# Nanobody substitutions against a cyanobacterial single-stranded DNA-binding protein

The target, a single-stranded DNA-binding protein from Cyanophyceae: MNNVMIIGHLGGDPEVKYFESGACTSRMLVYLNERYMKNGERQESTHRIPVEVWGKSAEYVANYLRQGSHVAVMGSLTEARWTDQATGENRSRLMVKALRVDNLTPKAGDQANDDNDGYEDEEF

The starting nanobody, numbered sequentially along its chain: QVQLVESGGGLAKPGGSLRLSCVATGTLLSKYDAGWYRQAPGKDRELVAEILRIGSTLYADSVKGRFTISRDDAKNAVYLQMSDLKSEDTAVYYCNIVDDFAAMFSGSRIEYWGQGTRVTVSS

The two are predicted to dock like this:
Amino acid sequence: MNNVMIIGHLGGDPEVKYFESGACTSRMLVYLNERYMKNGERQESTHRIPVEVWGKSAEYVANYLRQGSHVAVMGSLTEARWTDQATGENRSRLMVKALRVDNLTPKAGDQANDDNDGYEDEEF
Amino acid sequence: QVQLVESGGGLAKPGGSLRLSCVATGTLLSKYDAGWYRQAPGKDRELVAEILRIGSTLYADSVKGRFTISRDDAKNAVYLQMSDLKSEDTAVYYCNIVDDFAAMFSGSRIEYWGQGTRVTVSS
């Protein structure tokens, strides 16, 4: 089983890439807050989670999400591999391959009836 | 292109206060995580405080409770309010901004540094 579910905010605008095959990917950096107690004091730590999504969801993300968007991501852990341009070394990093990206950002002036008023698809 | 200009350093007495400012030009600060570092003579540069673009902060243990980092994205500026200054706070203070987006996938970290502003706390 390989399932990841996170909620956070985009640290920047999604980066979209189109391939000659017609494939589309969007990349996001999701900022994730964790709150906890240490020595009786409230603490906060932030994690930055790389997320990639493909296909129709990639186009949605590129068109409708931006820096500061509040998102829920469901997907799986994967290993991205590349060659570091500065050093020539092979590198790898765990990231989330998203199956679903939900926009949780309230629209100005809207009621929540289209947001979560049935199914996610009505909220695009 | 992108420049960071620090100001507000100078001489202070122990227990005193200073406010450092760092103004970014050539970019929008809102796209970056920001921080203050310091380097005392003969020492390595060390993190003092960090403020992420979402507002979360992190402080070195040696300054926690005495220093406060803040950002004003509308003024394109990062600040370090230093209170209860000690002689060990004497150093050159550097402003830094970072975007790790590309580095988290397959690119390089985008990073800029200021020239530094000197803080001297006389005992």
């Amino acid at each position: 089983m390989n399932n990841v579910m996170i909620i956070g905010h985009l640290g920047g605008d999604p980066e979209v890439k189109y391939f000659e095959s017609g494939a589309c990917t969007s990349r996001m950096l999701v900022y994730l807050n964790e709150r906890y107690m240490k020595n009786g004091e409230r603490q906060e730590s932030t994690h930055r989670i790389p997320v990639e999504v493909w296909g129709k969801s990639a186009e949605y993300v590129a068109n409708y999400l931006r820096q500061g968007s509040h998102v829920a991501v469901m997907g799986s852990l994967t290993e991205a591999r590349w060659t570091d341009q500065a050093t020539g070394e092979n590198r790898s990093r765990l990231m989330v391959k998203a199956l679903r990206v939900d926009n949780l950002t309230p629209k100005a002036g809207d009621q929540a009836n289209d947001d979560n008023d049935g199914y996610e698809d009505e909220e695009f | 292109q992108v420049q960071l200009v620090e100001s507000g350093g100078g001489l202070a007495k122990p227990g005193g206060s200073l406010r450092l400012s760092c103004v970014a030009t050539g970019t929008l600060l809102s796209k970056y995580d920001a921080g203050w570092y310091r380097q005392a003579p003969g020492k390595d540069r060390e993190l003092v405080a960090e403020i992420l673009r979402i507002g979360s902060t992190l402080y070195a243990d040696s300054v926690k409770g005495r220093f406060t980092i803040s950002r004003d994205d509308a003024k394109n500026a990062v600040y370090l309010q230093m209170s209860d200054l000690k002689s060990e706070d004497t150093a050159v203070y550097y402003c830094n901004i970072v975007d790790d987006f590309a580095a988290m996938f397959s690119g390089s970290r985008i990073e800029y540094w200021g020239q530094g502003t000197r803080v001297t706390v006389s005992s």

All structures and effects on binding below are computational predictions, not measurements.

1. This design makes L52M in CDR2 and F101W in CDR3. The binder's Leu52 rests against target Tyr31 and Thr46, and its Phe101 against target Glu15, Arg27, Met28 and Leu29. True or false: the variant and the starting design are predicted to bind about equally? False; the variant is predicted to bind worse, so the starting design remains the incumbent. Both new side chains keep the old partners, and Trp101 adds a hydrogen bond to Glu15. The contacts do not explain the loss.

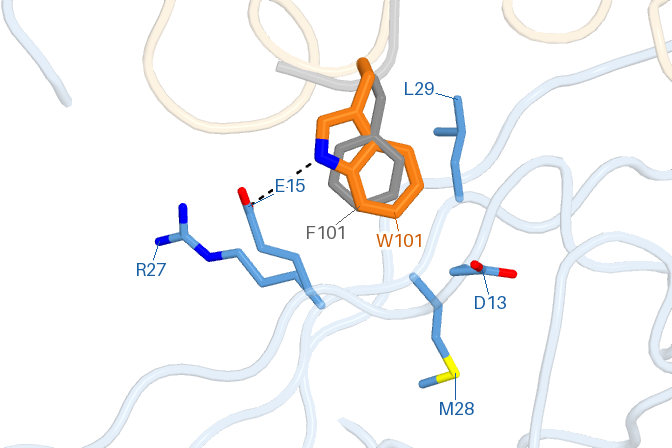
F101W beside target Glu15, Arg27, Met28 and Leu29, with the old side chain gray, the new one orange and target residues blue. Throughout, dashed lines are the polar contacts of just the one model drawn; a bond that most other predictions lack is treated as absent in the text.

2. The binder's Ser30, in CDR1, hydrogen-bonds to target Gln67 through its backbone, while Leu58, in CDR2, has no steady partner. What do S30R and L58H do to predicted affinity? They raise it, and this design becomes the incumbent. Arg30 keeps the backbone bond and makes another to Gln67. His58 bonds to the backbone of target Glu44 and lies against Ser45. Both side chains plausibly suit these polar neighbours, and either could account for the gain.

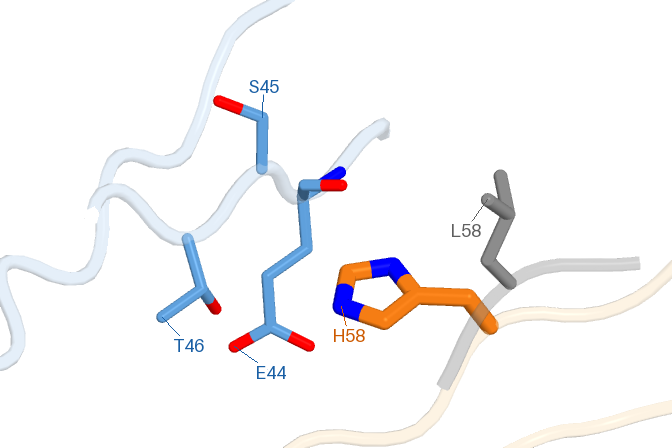
L58H beside target Glu44, Ser45 and Thr46.

3. The binder's Asp33, in CDR1, touches and hydrogen-bonds to target Tyr31, and Asp100, in CDR3, lies against target Arg48 in a salt bridge. Do D33M and D100N cost any predicted binding? Yes, a great deal, and the incumbent stays. The variant has no reliably modelled placement, so there are no new contacts to inspect. Removing two negative charges near Arg48 may be too much, although the two substitutions need not matter equally.

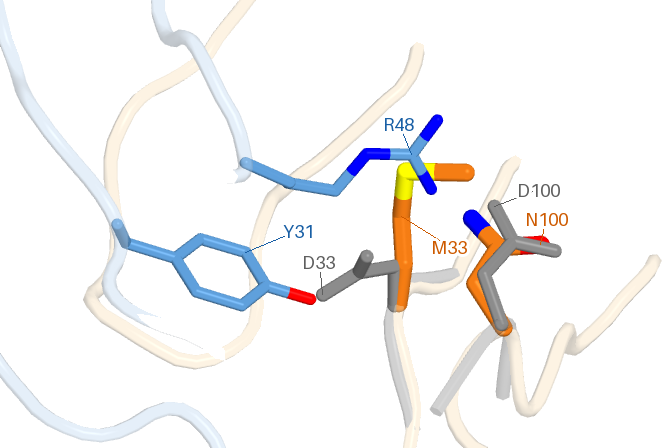
D33M and D100N near target Tyr31 and Arg48, with the variant laid onto the earlier design's pose.

4. R53T and S56T both fall in CDR2. The binder's Arg53 touches and hydrogen-bonds to target Tyr31 and the backbone of Gly11, while Ser56 bonds to target Asn33 and Thr46. Is it true that predicted binding stays about equal? No; it improves, and both threonines are carried forward. Thr53 keeps the Gly11 contacts, leaves Tyr31 and adds a backbone bond to target Gln67. Thr56 keeps only Asn33. Elsewhere, binder Phe101 loses target Leu29, and binder Ser106 loses target Trp82. Compact, branched side chains may seat this loop better, but the contacts alone would not suggest a gain.

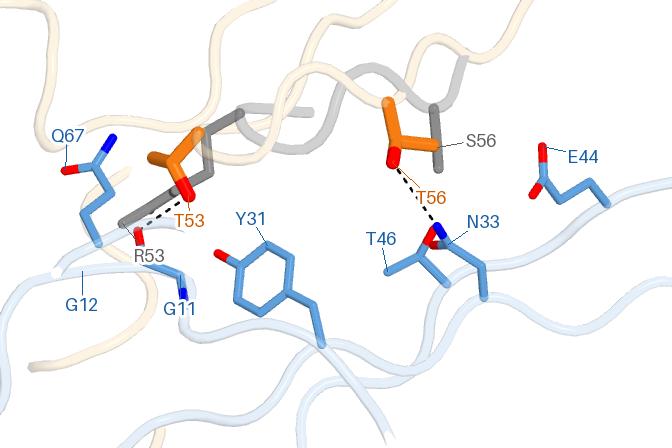
R53T and S56T among target Gly11, Tyr31, Asn33, Thr46 and Gln67.

5. Neither the binder's Leu29, in CDR1, nor its Ala102, in CDR3, touches the target steadily. How do L29V and A102R affect predicted affinity? They raise it, giving a new incumbent. Neither new residue finds a steady partner, but binder Met104 now leans on target Arg48, and Ser106 returns to target Trp82. The benefit may be indirect, through the way the loops sit.

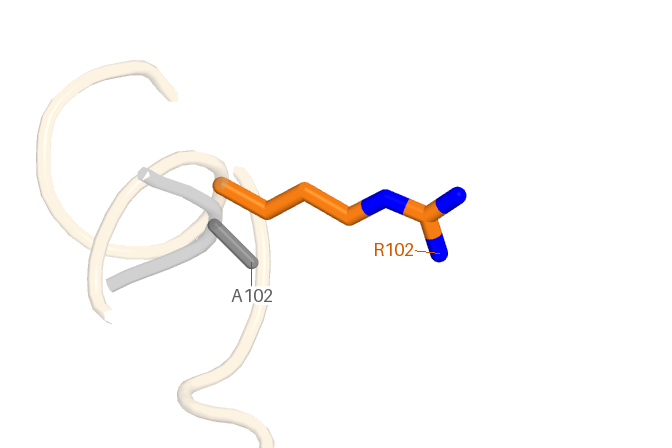
A102R, with no target residue close enough to be drawn.

6. The binder's Ile54, in CDR2, sits against target His9 and Tyr31, and Ala103 only grazes target Arg93. Is there a predicted cost to I54V and A103L? No; predicted binding holds about level, and the incumbent stays. Val54 keeps both partners, suggesting that a smaller branched side chain can serve here. Leu103 makes a backbone hydrogen bond to Arg93, and binder Arg30 recovers a bond to target Gln67 that has lapsed in the incumbent. These gains may be offset as binder Thr56 and Ser106 lose target Asn33 and Trp82.

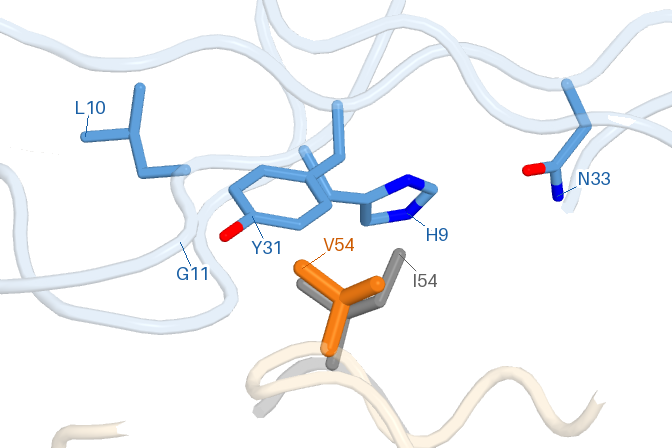
I54V beside target His9 and Tyr31.

7. In the incumbent, Asp33 forms a salt bridge with target Arg48 as well as its Tyr31 contacts, and Thr56 hydrogen-bonds to target Asn33. True or false: D33K with T56D leaves predicted binding about equal? False; it is far worse, and both substitutions are dropped. Lys33 brings a positive charge close to Arg48. Asp56 bonds to target Thr46 but brings a negative charge close to target Glu44. Binder His58, Met104 and Ser106 also lose packing. Repulsion at one or both sites is the likely cause.

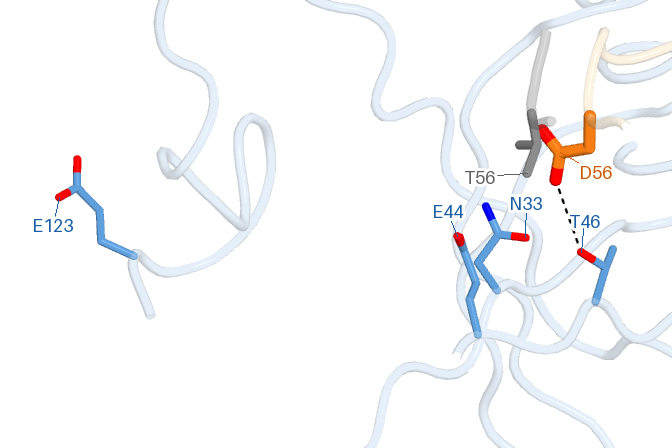
T56D beside target Asn33, Glu44 and Thr46.

8. This design pairs D33E with H58Y. The binder's Asp33 holds target Tyr31 and Arg48, while His58 lies along target Glu44 and Ser45 and hydrogen-bonds to Thr46. What happens to predicted affinity? It falls sharply, and the incumbent stays. Glu33 reproduces the aspartate's contacts, and binder Glu50 gains a salt bridge to Arg48. Tyr58 bonds to Thr46, including its backbone, but leaves Glu44 and Ser45, while binder Thr56 loses target Asn33. The longer acid or the larger ring may disturb the fit, though the contacts hardly explain so large a drop.

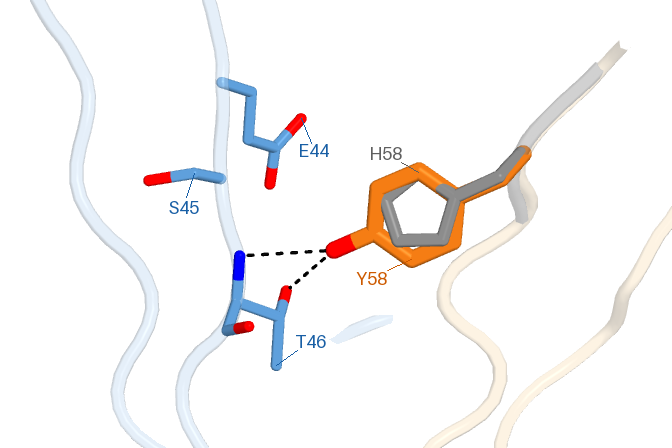
H58Y beside target Glu44, Ser45 and Thr46, with the old binder laid onto the new pose.

9. Here D33E accompanies T53N. The binder's Asp33 again starts on target Tyr31 and Arg48, and Thr53 on target Gly11 and Gln67. Does this pair cost predicted binding? Yes, heavily, and neither substitution is kept. Glu33 retains the salt bridge but loses Tyr31. Asn53 keeps the threonine's contacts and also touches and bonds to Tyr31, while binder His58 loses target Ser45 and Thr46. Glu33 is common to two large losses, which suggests that length matters here as well as charge, though it is never tested alone.

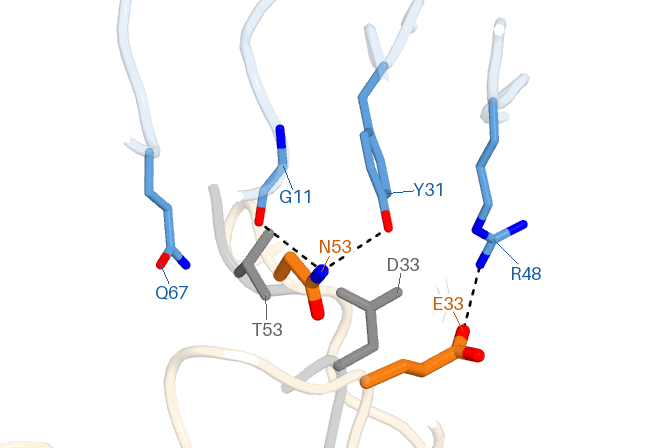
T53N and D33E among target Gly11, Tyr31, Arg48 and Gln67.

10. V29L restores the binder's original leucine in place of a valine with no steady target contact, and T56N replaces the threonine bonded to target Asn33. Is it true that predicted binding is about unchanged? No; it is worse, and the incumbent stays. Leu29 still has no steady partner, Asn56 still bonds to Asn33, and binder Arg30 regains its extra bond to target Gln67. The contacts offer no explanation, but the result is compatible with a preference for valine at 29, threonine at 56, or both.

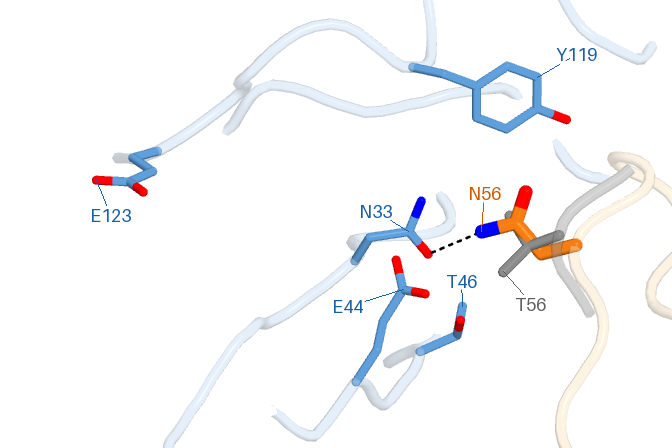
T56N beside target Asn33, Glu44 and Thr46.

11. The binder's Ile54 rests on target His9 and Tyr31, and Phe101 spans target Glu15, Arg27 and Met28. What do I54L and F101V do to predicted affinity? They reduce it greatly, and both are discarded. No dependable bound arrangement emerges. Valine is probably too small to cover the ring's patch, and leucine branches at a different carbon from isoleucine and valine, so either substitution could spoil the fit.

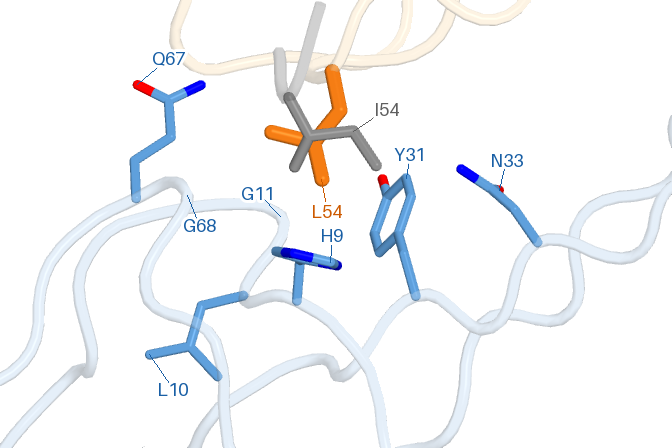
I54L beside target His9, Gly11 and Tyr31.

12. A103Y and F105Y put two tyrosines into CDR3. The binder's Ala103 just brushes target Arg93, while Phe105 nestles among target Arg27, Met28, Pro50 and Val51. Is any predicted binding lost? No; it stays about the same, and the incumbent is retained. Tyr103 also just brushes Arg93. Tyr105 lies against Arg27, Met28, Pro50 and target Met95, and hydrogen-bonds to the backbones of Met28 and Val51. The ring appears to preserve the fit, while the new bonds may only repay the cost of taking a hydroxyl out of water.

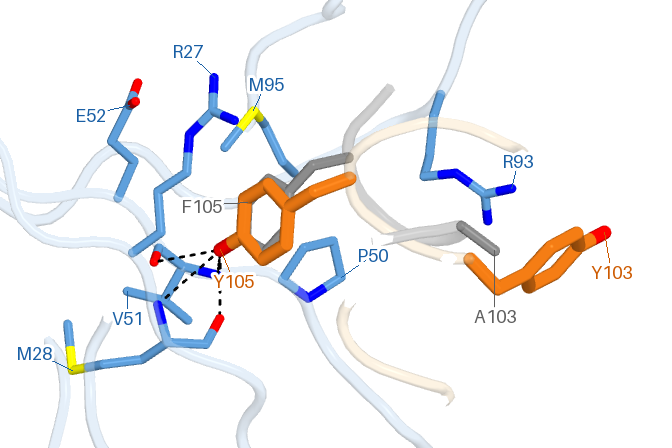
F105Y and A103Y among target Arg27, Met28, Pro50, Val51, Arg93 and Met95.

13. The binder's Leu52 covers target Tyr31 and Thr46, and Ser106, in CDR3, touches target Trp82. True or false: L52G with S106R is predicted to bind about as well as the incumbent? False; it is predicted to bind far worse and is dropped. Its position on the target is too uncertain to assign contacts. Glycine removes the whole hydrophobic side chain and may loosen CDR2, while arginine may be too bulky beside Trp82. Either could be responsible.

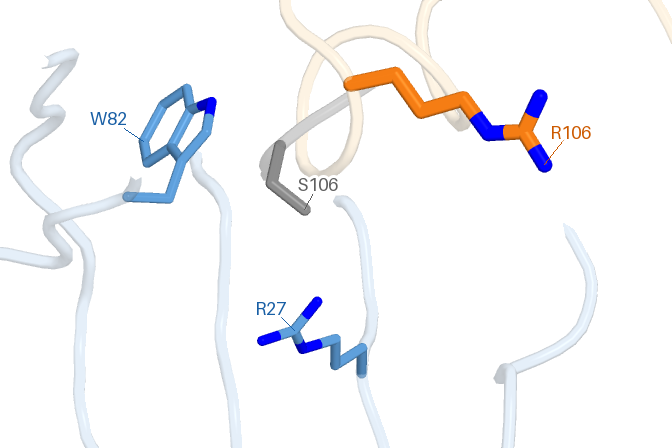
S106R near target Arg27 and Trp82, with the variant laid onto the earlier design's pose.

14. The binder's Gly55, in CDR2, has no steady partner, whereas Phe105 contacts target Arg27, Met28, Pro50 and Val51. How does predicted affinity respond to G55Q and F105S? It drops steeply, and the incumbent stays. The binder shifts on the target, Ser105 only skims target Glu15 and Arg27, and binder Met104 and Ser106 lose target Arg48 and Trp82. Gln55 finds no steady partner. Loss of the aromatic anchor is the likeliest reason, although replacing glycine could also strain CDR2.

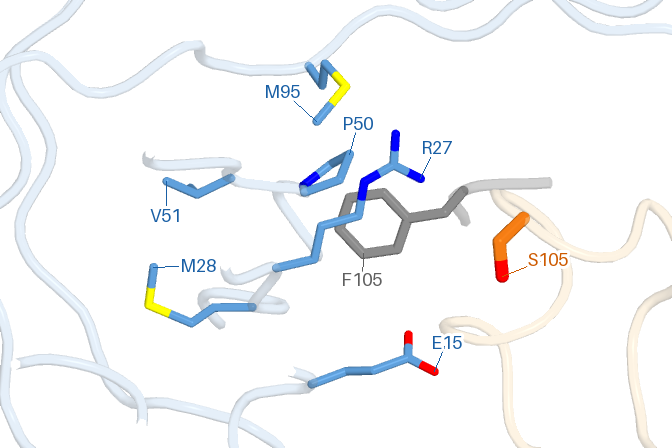
F105S among target Glu15, Arg27, Met28, Pro50 and Val51.

15. The binder's Asp100 lies against target Arg48 in a salt bridge, and Ala103 makes only glancing contact with target Arg93. Do D100M and A103L cost predicted binding? No, they improve it, and this design becomes the incumbent. Met100 rests on Arg48 without the salt bridge, and Leu103 has no steady partner. Binder Arg30 regains its extra Gln67 bond, while Met104 and Ser106 lose target Arg93 and Trp82. With Asp33 still pairing with Arg48, nonpolar contact along the arginine may be worth more than a second acid. A103L brings no net gain in design 6, which hints at Met100 without isolating it.

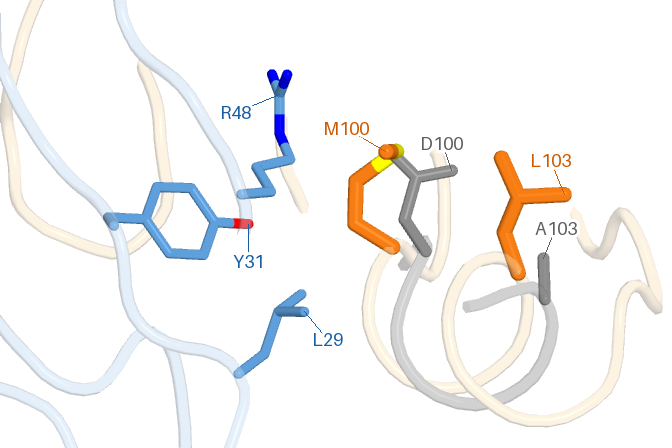
D100M and A103L near target Leu29, Tyr31 and Arg48.

Design 15 is the best overall. It carries L29V, S30R, R53T, S56T, L58H, D100M, A102R and A103L, and is predicted to bind far better than the start. In its confidently modelled interface, binder Arg102 also forms a salt bridge with target Glu15.

Its sequence: QVQLVESGGGLAKPGGSLRLSCVATGTLVRKYDAGWYRQAPGKDRELVAEILTIGTTHYADSVKGRFTISRDDAKNAVYLQMSDLKSEDTAVYYCNIVDMFRLMFSGSRIEYWGQGTRVTVSS

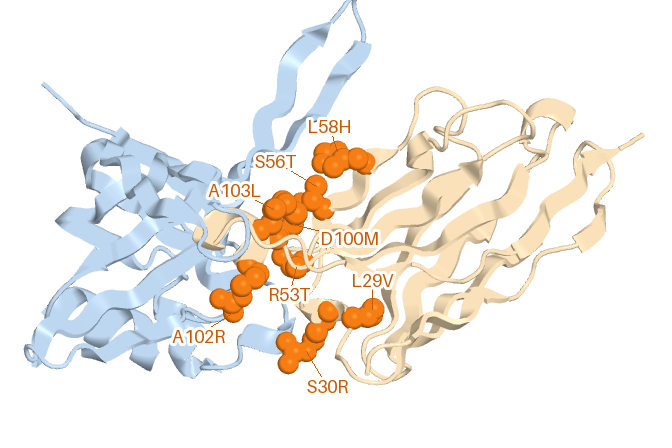
The whole final complex, with the target pale blue, the binder pale orange and side chains that differ from the start as orange spheres.

What does this target want from a binder? Because the substitutions come in pairs, each preference is an inference. Around target Tyr31 and Arg48, the predictions favor aspartate at binder position 33, leucine at 52, isoleucine or valine at 54, and methionine at 100. On the patch formed by target Arg27, Met28, Leu29 and Pro50, they favor aromatic rings, with phenylalanine at 101 and phenylalanine or tyrosine at 105, alongside Met104.

At the polar edges, the predictions favor binder Arg30 and Thr53 toward target Gln67 and Gly11, Thr56 toward target Asn33, and His58 along target Glu44 to Thr46. Binder Val29 and Arg102 arrive together with a predicted gain, and position 103 appears tolerant.

The predictions argue against replacing Asp33, even with glutamate, against placing like charges beside target Arg48 or Glu44, and against shrinking binder residues 52, 101 or 105. Extra hydrogen bonds do not by themselves signal better predicted binding.